# Mutations in a minibinder for a molybdopterin synthase sulfur carrier subunit

A terminal glycine, the residue on which this protein family carries sulfur, ends the chain of the target, the molybdopterin synthase sulfur carrier subunit from Planctomycetia. A 70-residue minibinder was modelled against this tail and the neighbouring strands and loops. All structures and binding effects described here were computed, and however plausible, none was measured.

Target sequence: MATIFIPAQLRTLTAGIEQLEMDVHNVREVIDQLEQRFPGIRDRLCQQDQISPSLQISIDSVITSRGMIAKIQPNSEVHFIPAIAGG

Starting binder: DRRRRIFLFLEFYDEDAYEYYTIFAEEDENGNRELRVRFDRRRRRPTRRERRAIRRGRRRYRRYRREVLQ

Predicted starting complex, target first:
Amino acid sequence: MATIFIPAQLRTLTAGIEQLEMDVHNVREVIDQLEQRFPGIRDRLCQQDQISPSLQISIDSVITSRGMIAKIQPNSEVHFIPAIAGG
Amino acid sequence: DRRRRIFLFLEFYDEDAYEYYTIFAEEDENGNRELRVRFDRRRRRPTRRERRAIRRGRRRYRRYRREVLQ
Repeated sequence: MATIFIPAQLRTLTAGIEQLEMDVHNVREVIDQLEQRFPGIRDRLCQQDQISPSLQISIDSVITSRGMIAKIQPNSEVHFIPAIAGG
Repeated sequence: DRRRRIFLFLEFYDEDAYEYYTIFAEEDENGNRELRVRFDRRRRRPTRRERRAIRRGRRRYRRYRREVLQ
């Protein structure tokens, strides 16, 4: 199971939950499962079926630019971090 | 990988999470480059000096992404 870390600005939508374990294989599946459990969170994580331009994603400490198709391994840690402005 | 080389190391602060984080670039023995992030558990706001360094780091990071990784 991968560990998904909820960014602080979204924890009101997750009732204060800071992290979740999920059985997922890519970032799209993370977002789909988050939306199923916390309706409305997709609109904060995504824009037009892509990761929000205000966010970057790291998987096992590696920042990826692959967006929704980024692969996730078992026991991976996934973070959503603020994008560095100017993008 | 024992042969990774670090050649960019920049510290940032996430105002919403109250966390410092570091972005750094590693180059492996094949010349492949990765950007990595590491979080820091400091719970204090940055000083004025630290904020200036973070602003400089943002400019360096944006230039690096544009010129080196693209």

The binder's fourth strand paired with the target's backbone, Leu35 with target Ile63 and Val37 with target Ser61, while other binder side chains gathered around target Pro82 and Ile84. Each variant was compared with its parent, the best design up to that point. All mutations were in the binder.

## Y18G

Tyr18, in the third strand, had no steady target contact. With glycine there, computed binding went up, and the variant became the parent. Gly18 made no contact either, but binder Leu69 now packed against target Ser65 and formed a backbone hydrogen bond with it, suggesting an indirect effect.

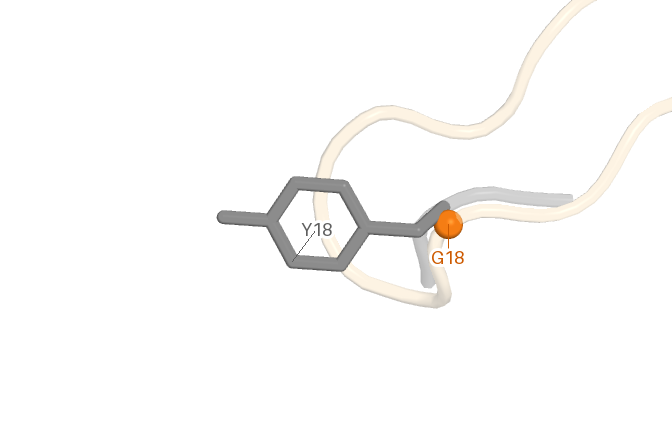
Y18G is shown with the old side chain in gray and the new residue in orange; target residues, blue in close-ups, are too distant to appear. These views use one predicted model apiece and draw its polar contacts as dashes; the text goes by what most predictions agree on, which may be fewer bonds.

## D16T and R36L

Loop residue Asp16 touched target Gln9, while Arg36 lay against target Ser61 and Val62 and hydrogen-bonded to the Asp60 backbone. The variant underperformed in silico and was dropped. Thr16 added target Ala8, but Leu36 kept only Val62, and Leu69 lost its packing on Ser65. Leucine's inability to replace arginine's hydrogen bond may have contributed.

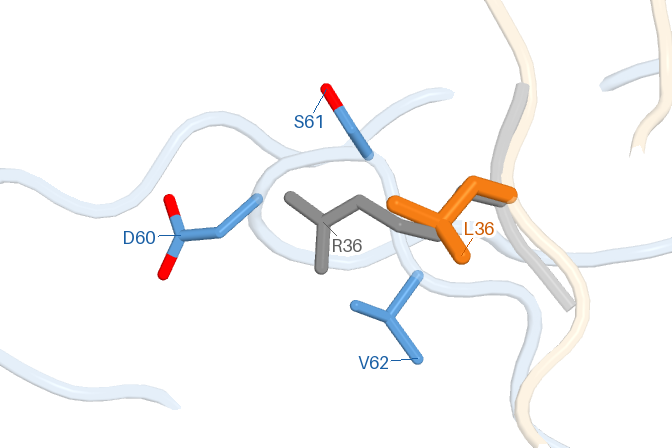
R36L is shown beside target Asp60, Ser61 and Val62.

## L8P, D16N, Y21F and D40E

Asp16 contacted target Gln9 and Tyr21 target Pro82; Leu8 and Asp40 had no lasting partners. The modelled interaction became far weaker, and the parent was kept. No reliable complex emerged. Proline may have distorted the loop at position 8, but the mutations could not be separated.

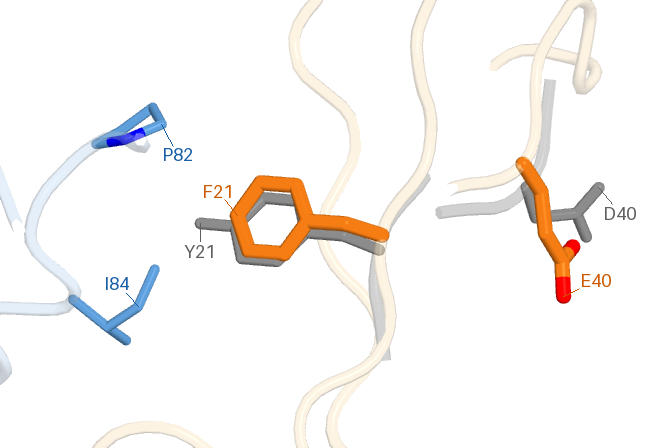
Y21F and D40E are shown with target Pro82 and Ile84.

## R58A and L69F

Both positions lay in the helix, where Arg58 rested on target Ile84 and Leu69 met target Ser65. The pair was expected to help and was carried forward. Ala58 only grazed Ile84 and Gly86, whereas Phe69 spread across target Ile63, Thr64 and Ser65. The broader ring plausibly covered this loop better, although the alanine may also have contributed.

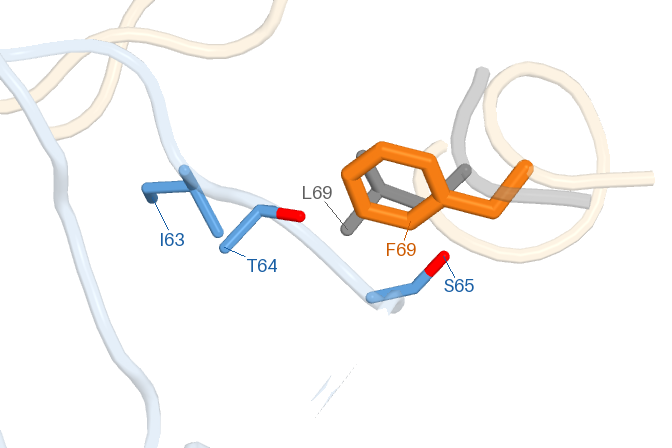
L69F is shown against target Ile63, Thr64 and Ser65.

## D14L, E34W, R36N and R65L

Asp14 touched target Pro82, Glu34 touched Val62, Arg36 lay along Ser61 and Val62, and Arg65 hydrogen-bonded to target Gln56. Computed binding fell sharply, so the parent stood. The variant could not be placed with confidence. Leucine could not have supplied the side-chain bond to Gln56, one of several possible causes.

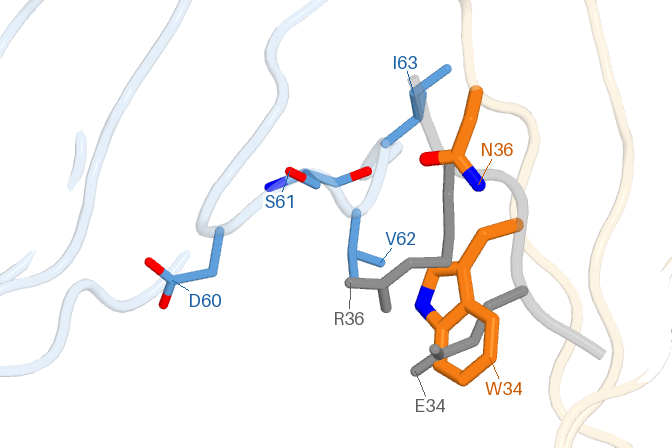
R36N and E34W are overlaid on the parent's pose near target Asp60, Ser61, Val62 and Ile63.

## L10G

Leu10, in the second strand, made no steady contact with the target. Its replacement was expected to hurt and was not kept. Gly10 was likewise uninvolved, yet Arg62 lost its hydrogen bond to target Gly86, and Phe69 left target Ile63 and Thr64. Glycine favors strands poorly and may have loosened the supporting sheet.

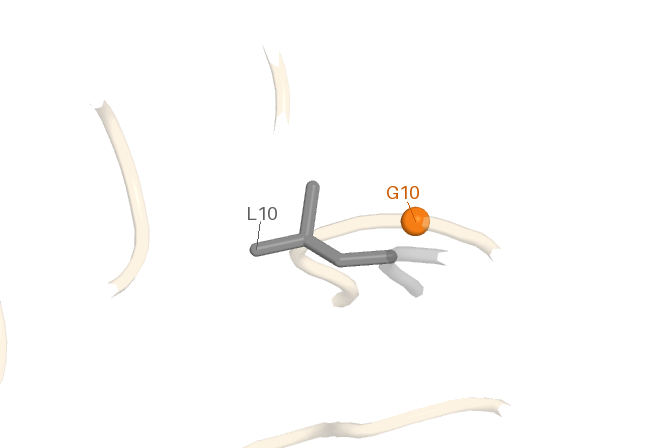
L10G is shown with no target residue close enough to draw.

## A17D and Y21F

Ala17 brushed target Ala8, and Tyr21 covered target Pro82 and Ile84. The modelled interaction weakened, leaving the parent in place. Phe21 kept both partners, while Asp17 packed against Ala8, hydrogen-bonded to its backbone and formed a salt bridge with target Arg11. These gains did not explain the decline, though the cost of desolvating a carboxylate might.

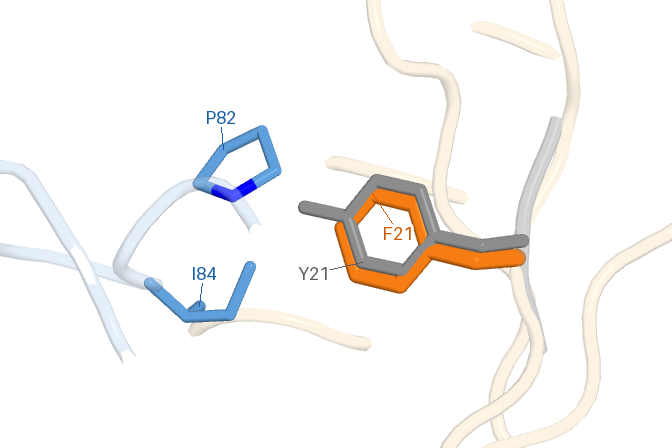
Y21F is shown over target Pro82 and Ile84.

## R62Q

Arg62 extended from the helix along target Ile84, Ala85 and Gly86, hydrogen-bonding to the Gly86 backbone. Computed binding was essentially unchanged with glutamine, and the parent was retained. Gln62 bonded to the Ile84 backbone and touched Gly86, while Val37 lost contact with target Ile81. The tail apparently did not require a positive charge here.

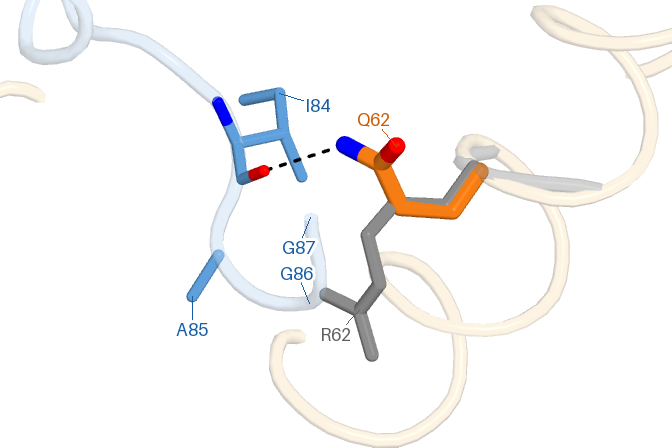
R62Q is shown beside the target tail, Ile84 to Gly87.

## D14S, R36M, V37I and A58V

Asp14 met target Pro82, Arg36 met Ser61 and Val62, and Ala58 skimmed Ile84 and Gly86. Val37 paired with target Ser61 and nestled against Ile63 and Ile81. The variant underperformed severely in silico and was discarded. It had no dependable binding position; crowding at the paired strand was one possible reason.

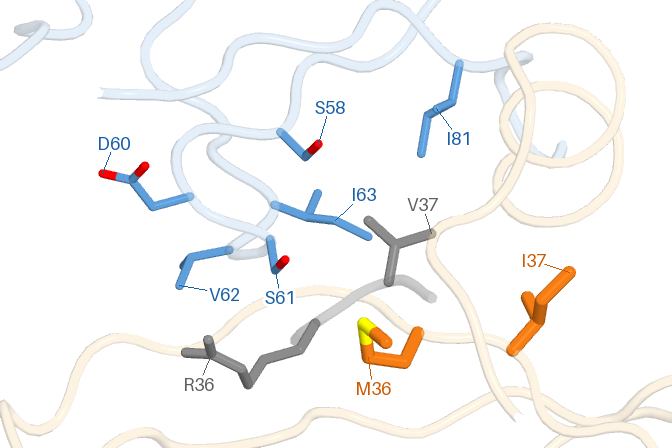
V37I and R36M are superimposed on the parent's pose with target Ser58, Asp60 to Ile63, and Ile81.

## R2N, D16N, Y21F and R62L

Arg2 had no steady partner, Asp16 touched target Gln9, Tyr21 covered Pro82 and Ile84, and Arg62 followed the target's tail. The modelled interaction grew stronger, making this the new parent. Asn2 remained uninvolved, and Asn16 and Phe21 preserved the earlier contacts. Leu62 touched only Ala85, and Tyr61 stopped packing on target Gln56. Less charge and more nonpolar surface may have suited this uncharged tail, but no mutation could be credited alone.

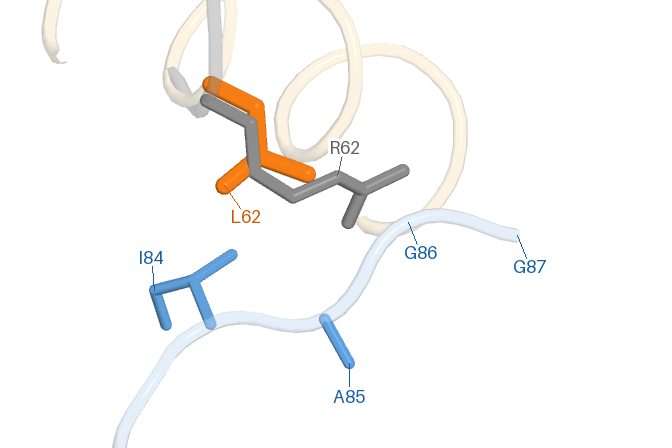
R62L is shown alongside target Ile84, Ala85, Gly86 and Gly87.

## A17W, I23L, R36I and F39S

Ala17 grazed target Ala8, Ile23 met Ile63, Arg36 engaged Asp60 through Val62, and Phe39 covered target His79 and Ile81. These mutations were expected to hurt greatly and were set aside. No convincing complex formed in the model, perhaps partly because serine removed the aromatic cover and isoleucine the hydrogen bond to Asp60.

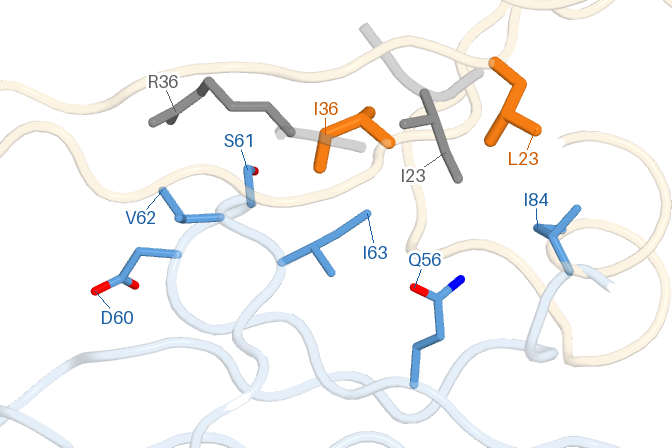
R36I and I23L are laid onto the parent's pose with target Gln56, Asp60 to Ile63, and Ile84.

## F39K and F69L

Phe39 rested on target His79 and Ile81, and Phe69 on target Ile63 through Ser65. Computed binding dropped steeply, and the parent remained. The binder's placement became uncertain. Since earlier parents had bound in the model with Leu69, a charged lysine beside nonpolar Ile81 was the likelier culprit.

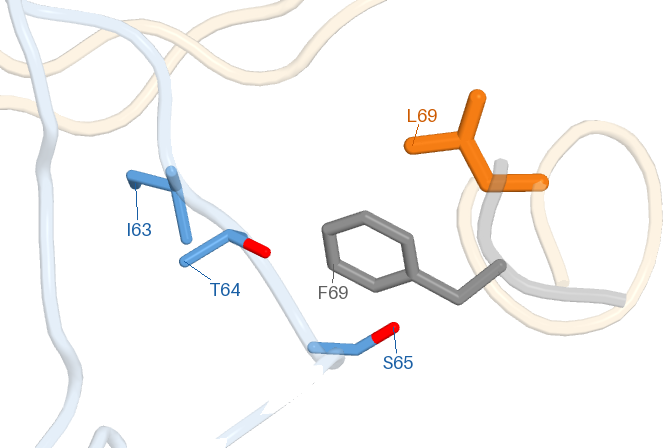
F69L is overlaid on the parent's pose beside target Ile63, Thr64 and Ser65.

## F21Y and V37I

Phe21 contacted target Pro82 and Ile84, while Val37 sat against Ser61, Ile63 and Ile81. The modelled interaction was much weaker, and neither mutation was kept. Tyr21 exchanged Pro82 for Ile81, and Ile37 retained all of valine's contacts. Tyrosine had been tolerated before, so isoleucine's extra carbon may have strained a snug fit.

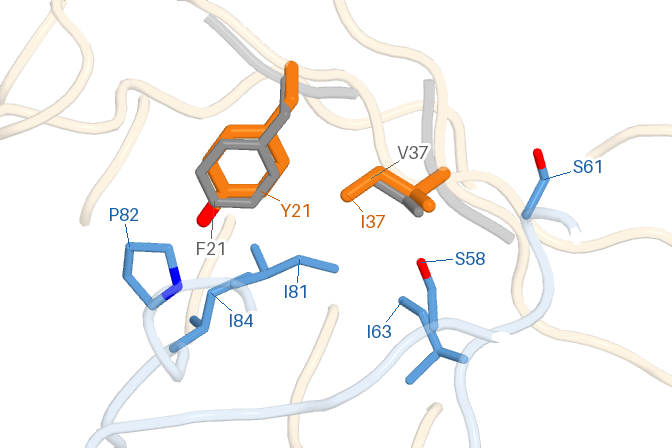
V37I and F21Y are shown with target Ser58, Ser61, Ile63, Ile81, Pro82 and Ile84.

## N16D and A53R

Asn16 touched target Gln9, and helix residue Ala53 had no steady partner. The variant fell far short of its parent in silico and was rejected. Asp16 still met Gln9 and Arg53 gained nothing, but Phe69 lost all its target contacts. Because earlier parents carried Asp16, the bulky arginine may have displaced the helix.

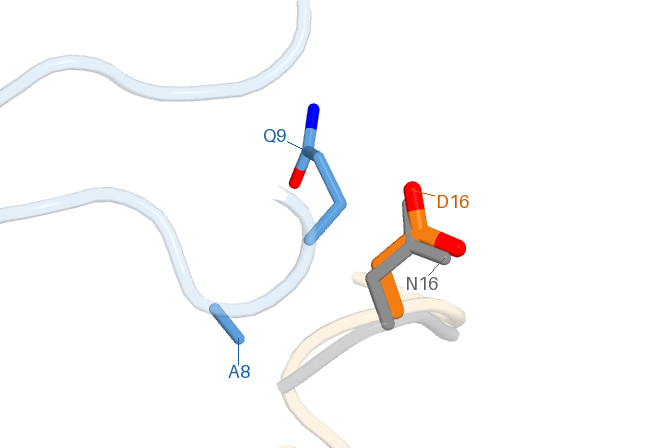
N16D is shown near target Ala8 and Gln9.

## V37S and R65Q

Val37 paired with target Ser61 and packed on Ile63 and Ile81, while Arg65 hydrogen-bonded to target Gln56. Computed binding went down drastically, so the parent was unchanged. No trustworthy arrangement was found. Serine probably served the isoleucines poorly, and glutamine may have been too short to reach Gln56.

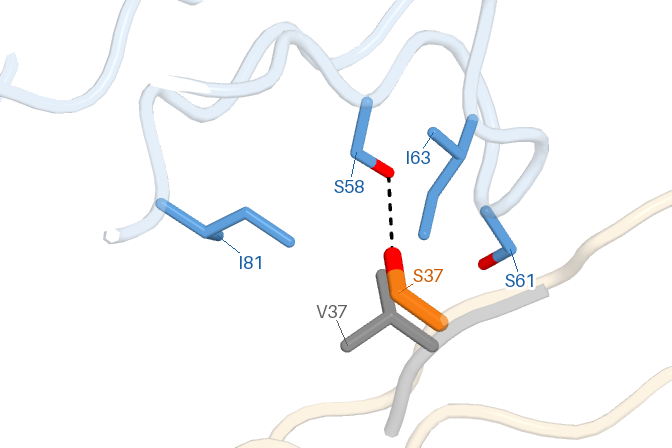
V37S is shown with target Ser58, Ser61, Ile63 and Ile81.

## F69H

Phe69 lay across target Ile63, Thr64 and Ser65. The histidine variant underperformed in silico and was not adopted. His69 held no steady target contact, suggesting that a smaller, more polar ring could not substitute for phenylalanine's hydrophobic face.

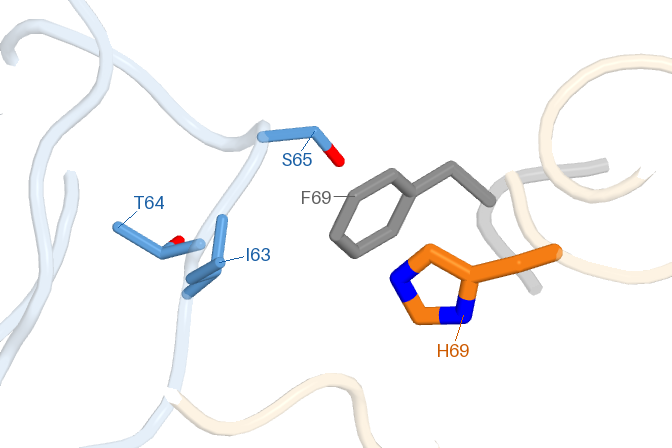
F69H is shown next to target Ile63, Thr64 and Ser65.

## The resulting design and the target's preferences

The best design combined R2N, D16N, Y18G, Y21F, R58A, R62L and L69F. It far outperformed the starting binder in silico, and its interface was predicted with confidence.

Final binder: DNRRRIFLFLEFYDENAGEYFTIFAEEDENGNRELRVRFDRRRRRPTRRERRAIRRGARRYLRYRREVFQ

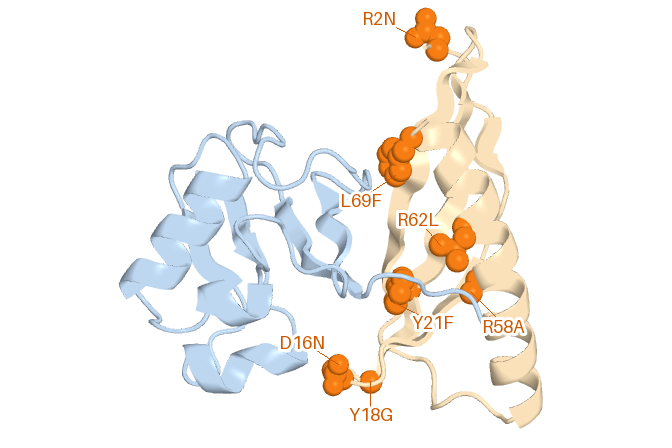
The final complex is shown with the target in pale blue, the binder in pale orange and side chains differing from the start as orange spheres.

The predictions favored backbone pairing of binder Leu35 and Val37 with target Ile63 and Ser61, surrounded by nonpolar side chains: compact valine at 37, phenylalanine at 39 over His79 and Ile81, and phenylalanine at 69 across Ile63 to Ser65. Binder Phe12, Phe21 and Tyr61 supplied aromatic cover for target Ile84. Among the polar contacts, Arg36 reached the target's Asp60 backbone, and Tyr61 and Arg65 reached Gln56. Position 62 accepted charged, polar or nonpolar residues.

The clearest things to avoid were histidine at 69 and glycine at 10, each tested alone. Replacing Arg36, Val37, Phe39 or Arg65, or introducing Asp17 or Arg53, also accompanied weaker computed binding, though always alongside other mutations.